Designing a minibinder against an acetyl xylan esterase domain

A tryptophan at the start of a helix stands out on this surface of the acetyl xylan esterase domain-containing protein from Carnobacteriaceae. A second tryptophan lies a turn along, and beside that helix runs an open strand edge. The starting design, a 90-residue minibinder, lays a strand along the edge and a helix against the target's helix. All structures and outcomes here come from computational prediction, and none has been confirmed by experiment.

Target sequence: MGGYGALRNGLYYNKTFGKIAALSSRILRKDFKNDQHTYPDRIMKVLIGSNDVNDMPDAMDLYQLVAENKIQPALYMACGTSDFLYQDNLEFHHYLKDQKVEHQYIENEGDHNWGFWNQQIIPALEWLTS

Starting binder: DEDEDEDRWALLAIDLDDARMDEEEYERFFRRIIRFLRRHYRSRRRADRAYNRAMRRLGDADELHIAMSPDRVFVILRDEDGDPFFSLRQ

Predicted complex (target, then binder):
């Protein structure tokens, strides 16, 4: 849960964190459209505490955190187009655009693997330290 | 006003779980991170030790976290249980 954790903690503790780079991240959110996302059992039990994703606390929902914050950290996201997490990242990117949140969104060919992370790690670190 | 933003931390993380292990790419990845850290933090001896420690547990990492301020960096690797098995603090 590293990438999700960085996004969640950065958005939640936005006075402490000014820049967040999240690579190949899960994106946790409520799903009120009844097209329920299911997450692994560990996430449902430990982080959400329910079999219903809509019982997720607001502080765990990335969309809710963005909506509530008056000030956002700068965000950098990268996810491979063949990654099983791709669609959730793309949707969050569109949401950030709609909310006018400053962010970089890197869309390159790649999967959930070390090859993609080798391509992306240095550009991400350069952004993070700029 | 600009100083307030410079005091805040920067955080990078990757969800590594469910990835196939590729030892060559894993070694290349950490070599790149260590080289990057040498450019930004002056401790060469610590960077070499960090690399060697990370290489001892190839394939155990499910999470990478890097937290940075202007003068400090923390690098943490966690296994599938969420337990840290490597940390670097500079």
């Amino acid at each position: 849960m590293g990438g999700y954790g960085a996004l969640r903690n950065g958005l939640y503790y936005n006075k402490t964190f000014g820049k967040i780079a999240a690579l190949s991240s899960r994106i946790l959110r409520k799903d009120f459209k009844n097209d329920q996302h299911t997450y692994p059992d560990r996430i449902m039990k430990v982080l959400i505490g329910s079999n219903d994703v809509n019982d997720m606390p607001d502080a765990m929902d990335l969309y809710q955190l963005v909506a509530e914050n008056k000030i956002q950290p700068a965000l950098y996201m990268a996810c491979g187009t063949s990654d099983f997490l791709y669609q959730d990242n793309l949707e969050f990117h569109h949401y950030l655009k709609d909310q006018k949140v400053e962010h970089q969104y890197i869309e390159n060919e790649g999967d959930h693997n070390w090859g993609f992370w080798n391509q992306q790690i240095i550009p991400a670190l350069e952004w993070l330290t700029s | 006003d600009e100083d307030e933003d410079e005091d805040r931390w920067a955080l990078l993380a990757i969800d590594l779980d469910d990835a196939r292990m590729d030892e060559e790419e894993y070694e290349r990845f950490f070599r790149r991170i260590i080289r990057f850290l040498r450019r930004h933090y002056r401790s060469r001896r610590r960077a070499d030790r960090a690399y060697n420690r990370a290489m001892r547990r190839l394939g155990d990492a499910d999470e990478l976290h890097i937290a940075m301020s202007p003068d400090r960096v923390f690098v943490i690797l966690r296994d599938e249980d969420g337990d840290p098995f490597f940390s670097l603090r500079q």

Every swap is made in the binder and compared with the parent, the best design up to that point.

Trial 1 is A19V, at a loop alanine that rests against target H112 and W117. The variant is predicted to bind worse. Valine keeps these contacts and adds target N113, but its branched side chain may crowd the loop. The parent stays.

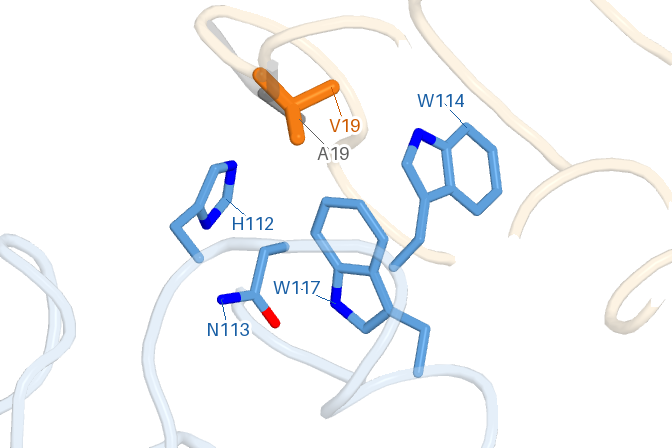
A19V near target H112, N113, W114 and W117, with the old side chain gray, the new one orange and the target's residues blue. The close-ups each come from a single predicted structure, whose polar contacts are dashed; the text goes by what most predictions agree on, which may be fewer bonds.

Trial 2 makes the swap F29W in the first helix. The phenylalanine sits among target W114, W117, N118 and I121, and its backbone hydrogen-bonds to N118. This swap is predicted to diminish binding and is dropped. Tryptophan loses W117 and the hydrogen bond, and binder A13 loses its backbone pairing with target L23. The larger ring probably pushes the binder out of place.

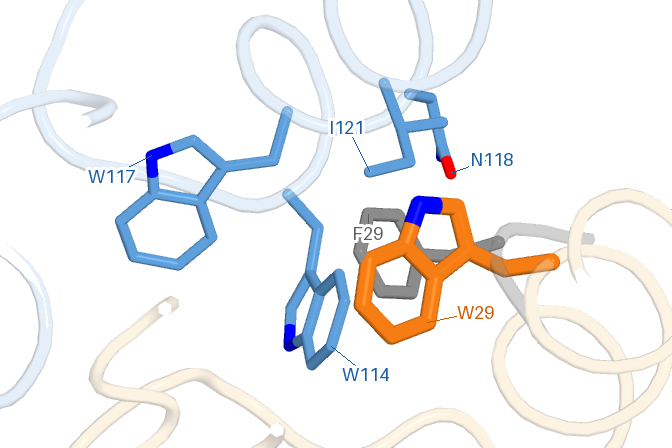
F29W among target W114, W117, N118 and I121.

Trial 3 combines W9M, I14F and I33L. In the first strand, W9 pairs with the backbone of target T16 and G18 and touches F17, while I14 meets target L23 and W117. I33, in the first helix, contacts target I121. The set is predicted to bind more weakly and is not kept. M9 preserves the old contacts and F14 adds I121, but L33 leaves I121 and only grazes target L125. Added bulk at 14 or looser packing at 33 could be responsible; the trial cannot separate them.

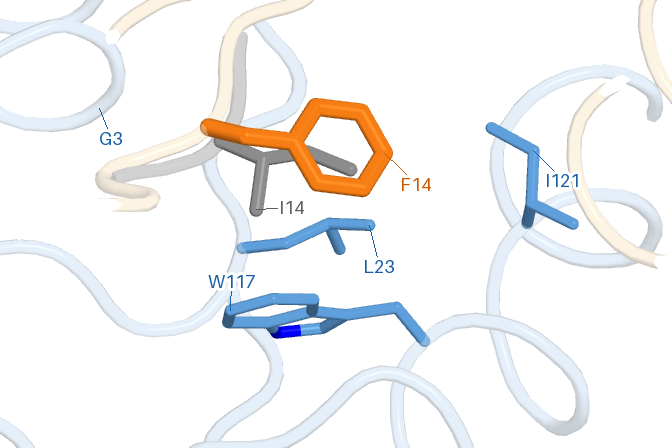
I14F beside target L23, W117 and I121.

Trial 4 tests I14D alone, replacing the isoleucine that lies against target L23 and W117. It is predicted to destabilize the complex severely, and the variant cannot be placed reliably on the target. Aspartate would have to shed water to occupy this nonpolar spot, a likely cause. The isoleucine stays.

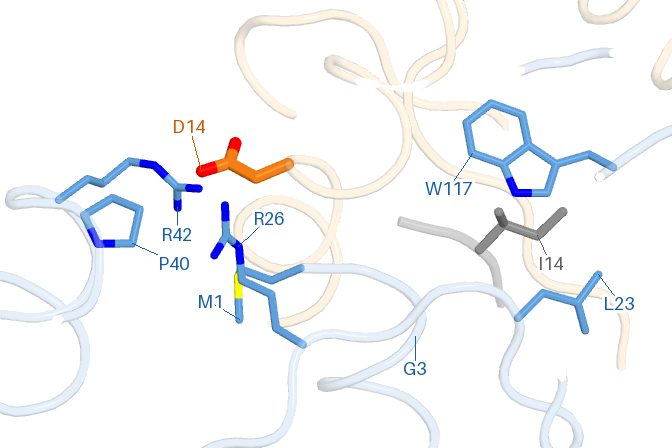
I14D laid onto the parent's pose, near target L23, R26 and W117.

Trial 5 brings together D17T, F29Y and F36L. Loop residue D17 forms a salt bridge with target R26 and a backbone hydrogen bond to H112. F29 nestles by the two tryptophans, and F36, further along the helix, covers target I122, L125, E126 and T129. The combination is predicted to bind far worse and is discarded. No dependable binding arrangement emerges, so the lost charge, the added hydroxyl and the missing ring all remain suspects.

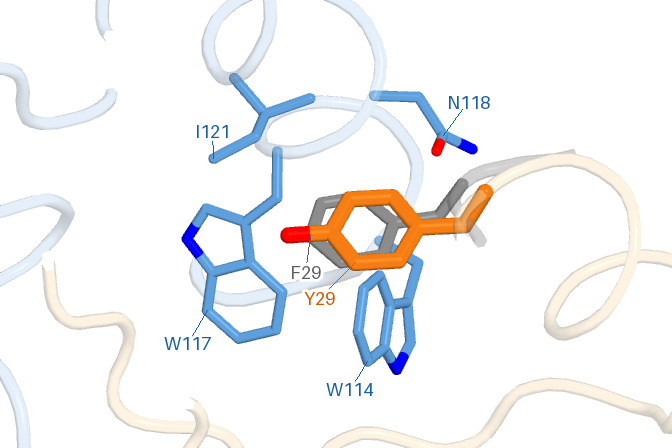
F29Y with target W114, W117, N118 and I121.

Trial 6 is D15N, at the end of the first strand. The aspartate hydrogen-bonds to the backbone of target M1, G2, G3 and R26, while its own backbone bonds to L23 and H112. The swap is predicted to boost binding. Asparagine retains the L23 and H112 links, bonds to the backbone of G2 and S24, and rests against H112. A neutral amide can donate as well as accept hydrogen bonds and costs less to bury than a charge, which may suit this backbone-lined spot. D15N joins the parent.

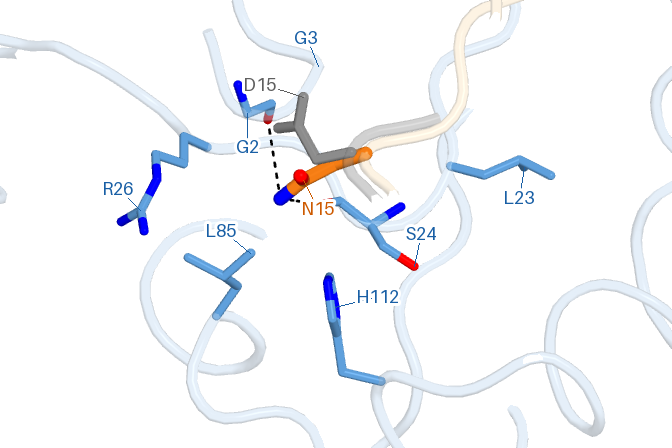
D15N near target G2, G3, L23, S24, R26 and H112.

Trial 7, R78I, changes a third-strand arginine with no consistent contact with the target. The variant is predicted to bind more tightly and becomes the parent. Isoleucine makes no lasting contact either. Elsewhere, binder W9 gains a backbone bond to target K19, while binder L11 loses target A6 and I20. The contacts do not explain the result, though isoleucine's preference for strands might steady the binder's sheet.

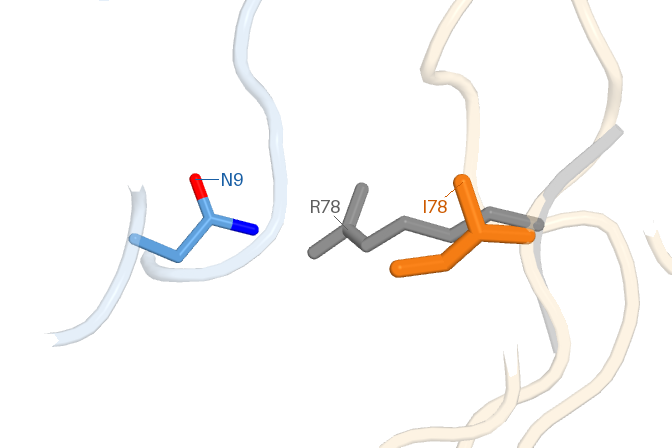
R78I near target N9, with the old binder laid onto the new pose.

Trial 8 applies F29W to this parent, where F29 still meets target W114, W117, N118 and I121 and bonds to N118 through its backbone. Again the swap is predicted to be deleterious. This time tryptophan keeps the packing partners, but the N118 hydrogen bond disappears as before. That shared loss suggests the larger ring disturbs the seating of the helix. F29 is retained.

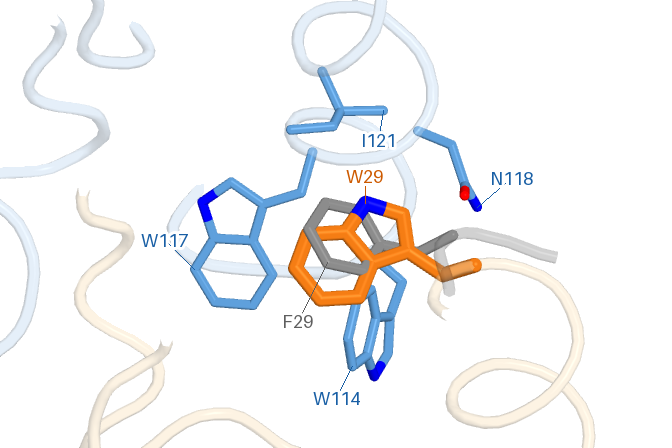
F29W in the updated parent, with target W114, W117, N118 and I121.

Trial 9 groups A13S, Y26K and H65L. A13 touches target A6 and pairs with the backbone of A21 and L23. Y26, in the first helix, leans on target W114, and H65, in the second strand, only brushes target G5, A6, N9 and I43. Together they are predicted to stabilize the complex, and all are carried forward. Serine keeps the pairing, reaches G5 and hydrogen-bonds to the backbone of A6. Lysine still lies against W114, and leucine settles onto G5. A closer fit around G5 and A6 is a plausible reason, but no single swap can take the credit.

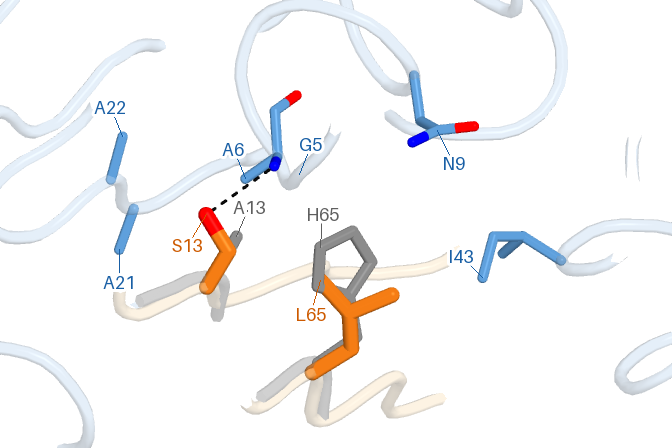
A13S and H65L near target G5, A6, N9, A21 and I43.

Trial 10 is I14V, shortening the side chain that meets target L23 and W117. It is predicted to be neutral, so the parent stands. Valine holds both contacts. Set beside the aspartate result, this suggests that nonpolar character matters more here than isoleucine's extra carbon.

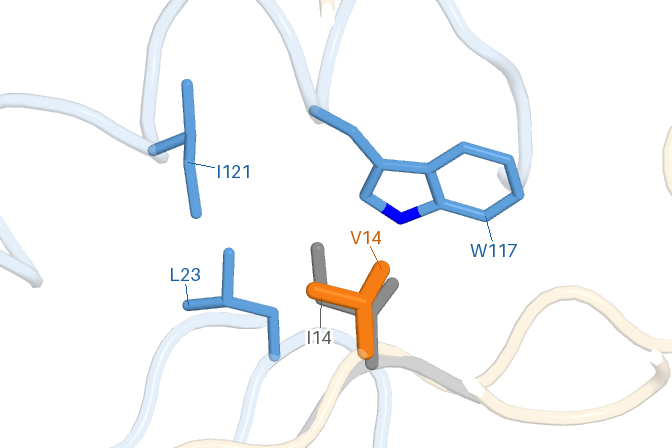
I14V beside target L23, W117 and I121.

Trial 11, R20Y, alters a loop residue whose backbone hydrogen-bonds to target W114. Predicted binding is about the same, and the swap is not adopted. Tyrosine makes the same bond, as one might expect when the contact does not involve the side chain.

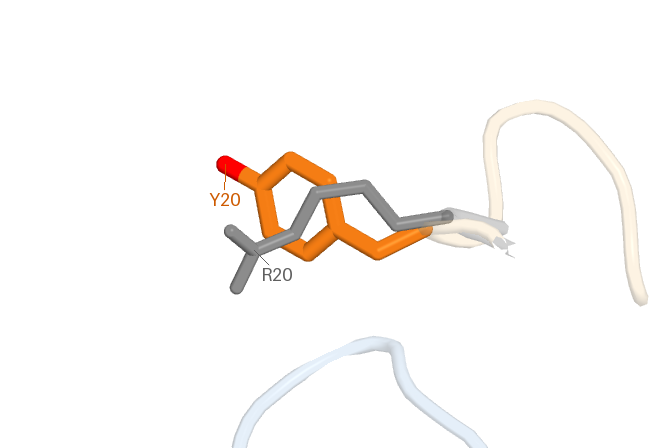
R20Y, with no target residue close enough to be drawn.

Trial 12 makes the swap R28K at a first-helix arginine that only skims target N118. The variant is predicted to bind about as well as the parent, which remains in place. Lysine keeps the charge and the same faint contact, so this peripheral position probably contributes little with either residue.

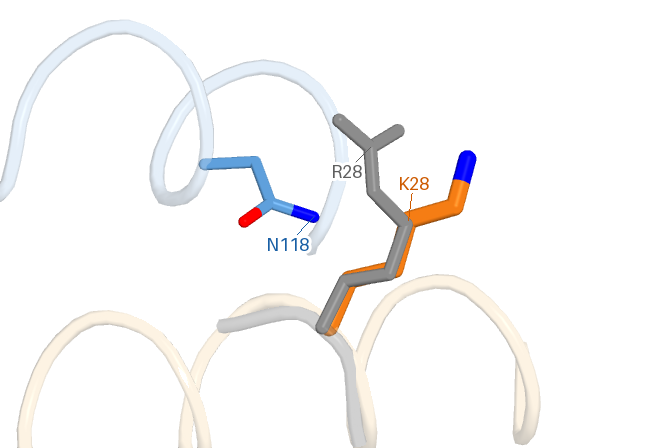
R28K near target N118.

Trial 13 is L11V. This first-strand leucine touches target A6 and F17 and pairs with the backbone of K19 and A21. The swap is predicted to leave binding essentially unchanged and is not kept. Valine preserves everything and also reaches target I20. The backbone pairing may matter more than the exact side chain.

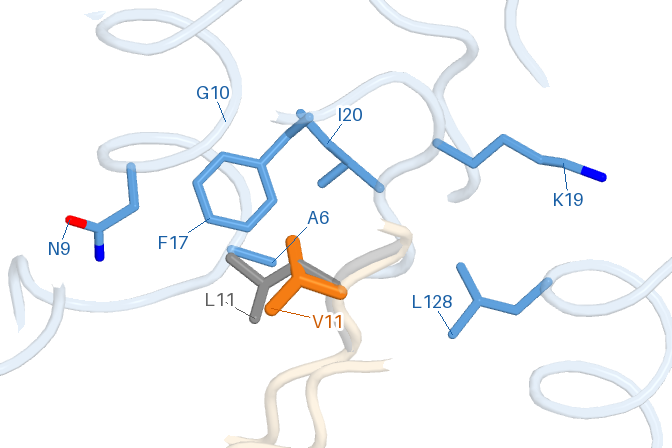
L11V near target A6, F17, K19 and I20.

Trial 14 swaps the next residue, L12W, where leucine fits against target A21, I121 and L125. The variant is predicted to bind more weakly, and leucine stays. Tryptophan reaches target L23 and L128 but gives up L125, and binder N15 loses its bond to target S24. The ring seems too large to fit between the target's strand and helix without displacing its neighbors.

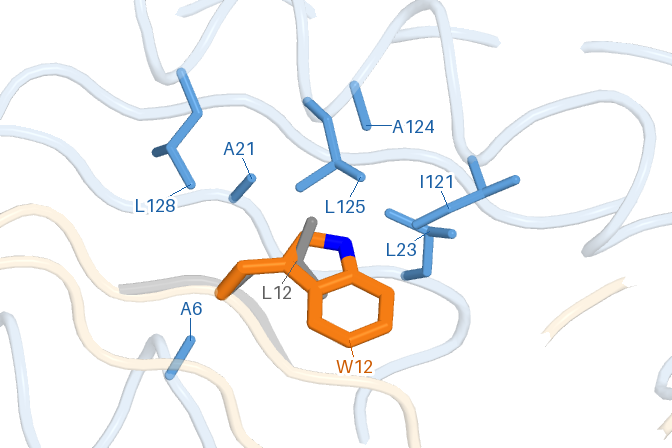
L12W among target A21, L23, I121, L125 and L128.

Trial 15, L16E, replaces the loop leucine lying against target W114 and W117. It is predicted to diminish binding sharply and is set aside. Glutamate still touches both rings and forms hydrogen bonds to target H112 and the backbone of G2, but the binder shifts, and its L12 loses target I121 and L125. The new bonds probably cannot repay the cost of a charge against aromatic rings and the lost packing.

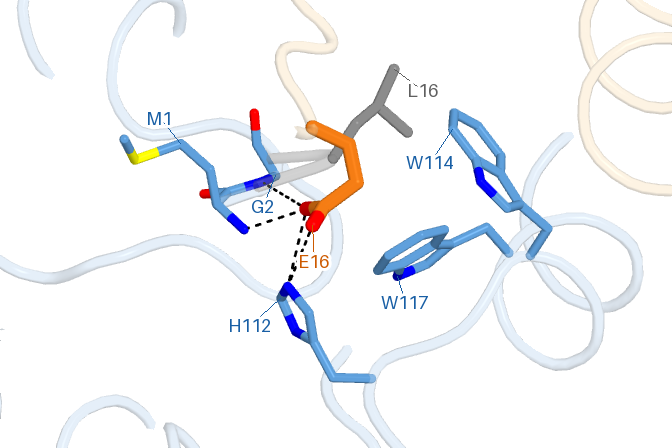
L16E near target G2, H112, W114 and W117.

Trial 16 combines L11Q, I14V and R32L. L11 contacts target A6 and F17 along the paired strand, I14 meets target L23 and W117, and R32, in the first helix, bonds to target N118 and touches I122. The set is predicted to be neutral, so the parent is unchanged. Q11 keeps its contacts and adds a hydrogen bond to target N9, V14 keeps its partners, and L32 trades the N118 bond for contact with I121. Each swap may be tolerated, or gains and losses may cancel.

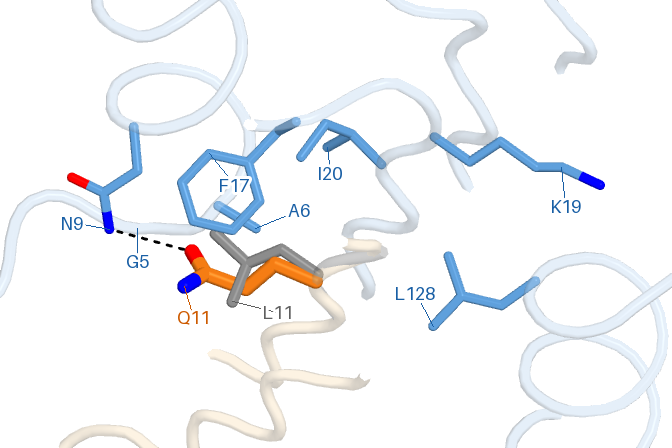
L11Q near target A6, N9, F17 and K19.

The best design overall is the one from trial 9, carrying A13S, D15N, Y26K, H65L and R78I. It is predicted to bind far more tightly than the starting design, with a confidently modelled interface.

Final binder: DEDEDEDRWALLSINLDDARMDEEEKERFFRRIIRFLRRHYRSRRRADRAYNRAMRRLGDADELLIAMSPDRVFVILIDEDGDPFFSLRQ

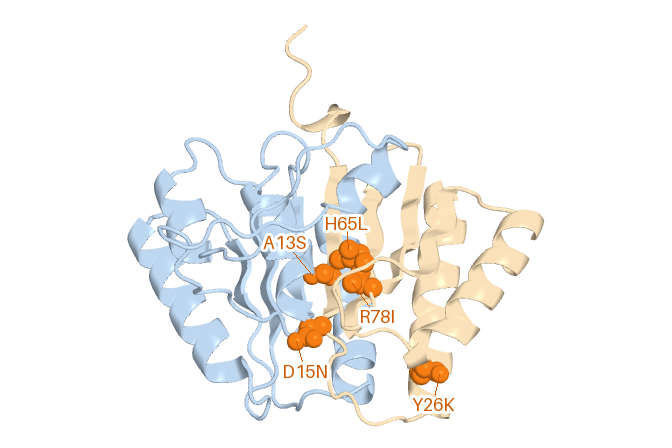
The final complex, with the target pale blue, the binder pale orange and the side chains that differ from the start as orange spheres.

The predictions favor a binder whose positions 9 to 15 pair with the target's backbone from T16 to L23, and which covers the nonpolar surface running from target W114 and W117 to I121 and L125. That surface is best served by closely fitting hydrophobic side chains on the binder: leucine at 12 and 16, isoleucine or valine at 14, alanine at 19 and phenylalanine at 29. Binder F36 extends the cover, and D17 pairs with target R26, though neither was tested alone.

Near the target's N-terminal backbone, the predictions prefer neutral asparagine to aspartate at binder position 15. They also favor isoleucine at 78, and S13, K26 and L65 as a group, while 11, 20 and 28 tolerate the substitutions tried. They disfavor negative charge at 14 or 16, tryptophan at 12 or 29, and valine at 19, even when the new side chain reaches additional target residues.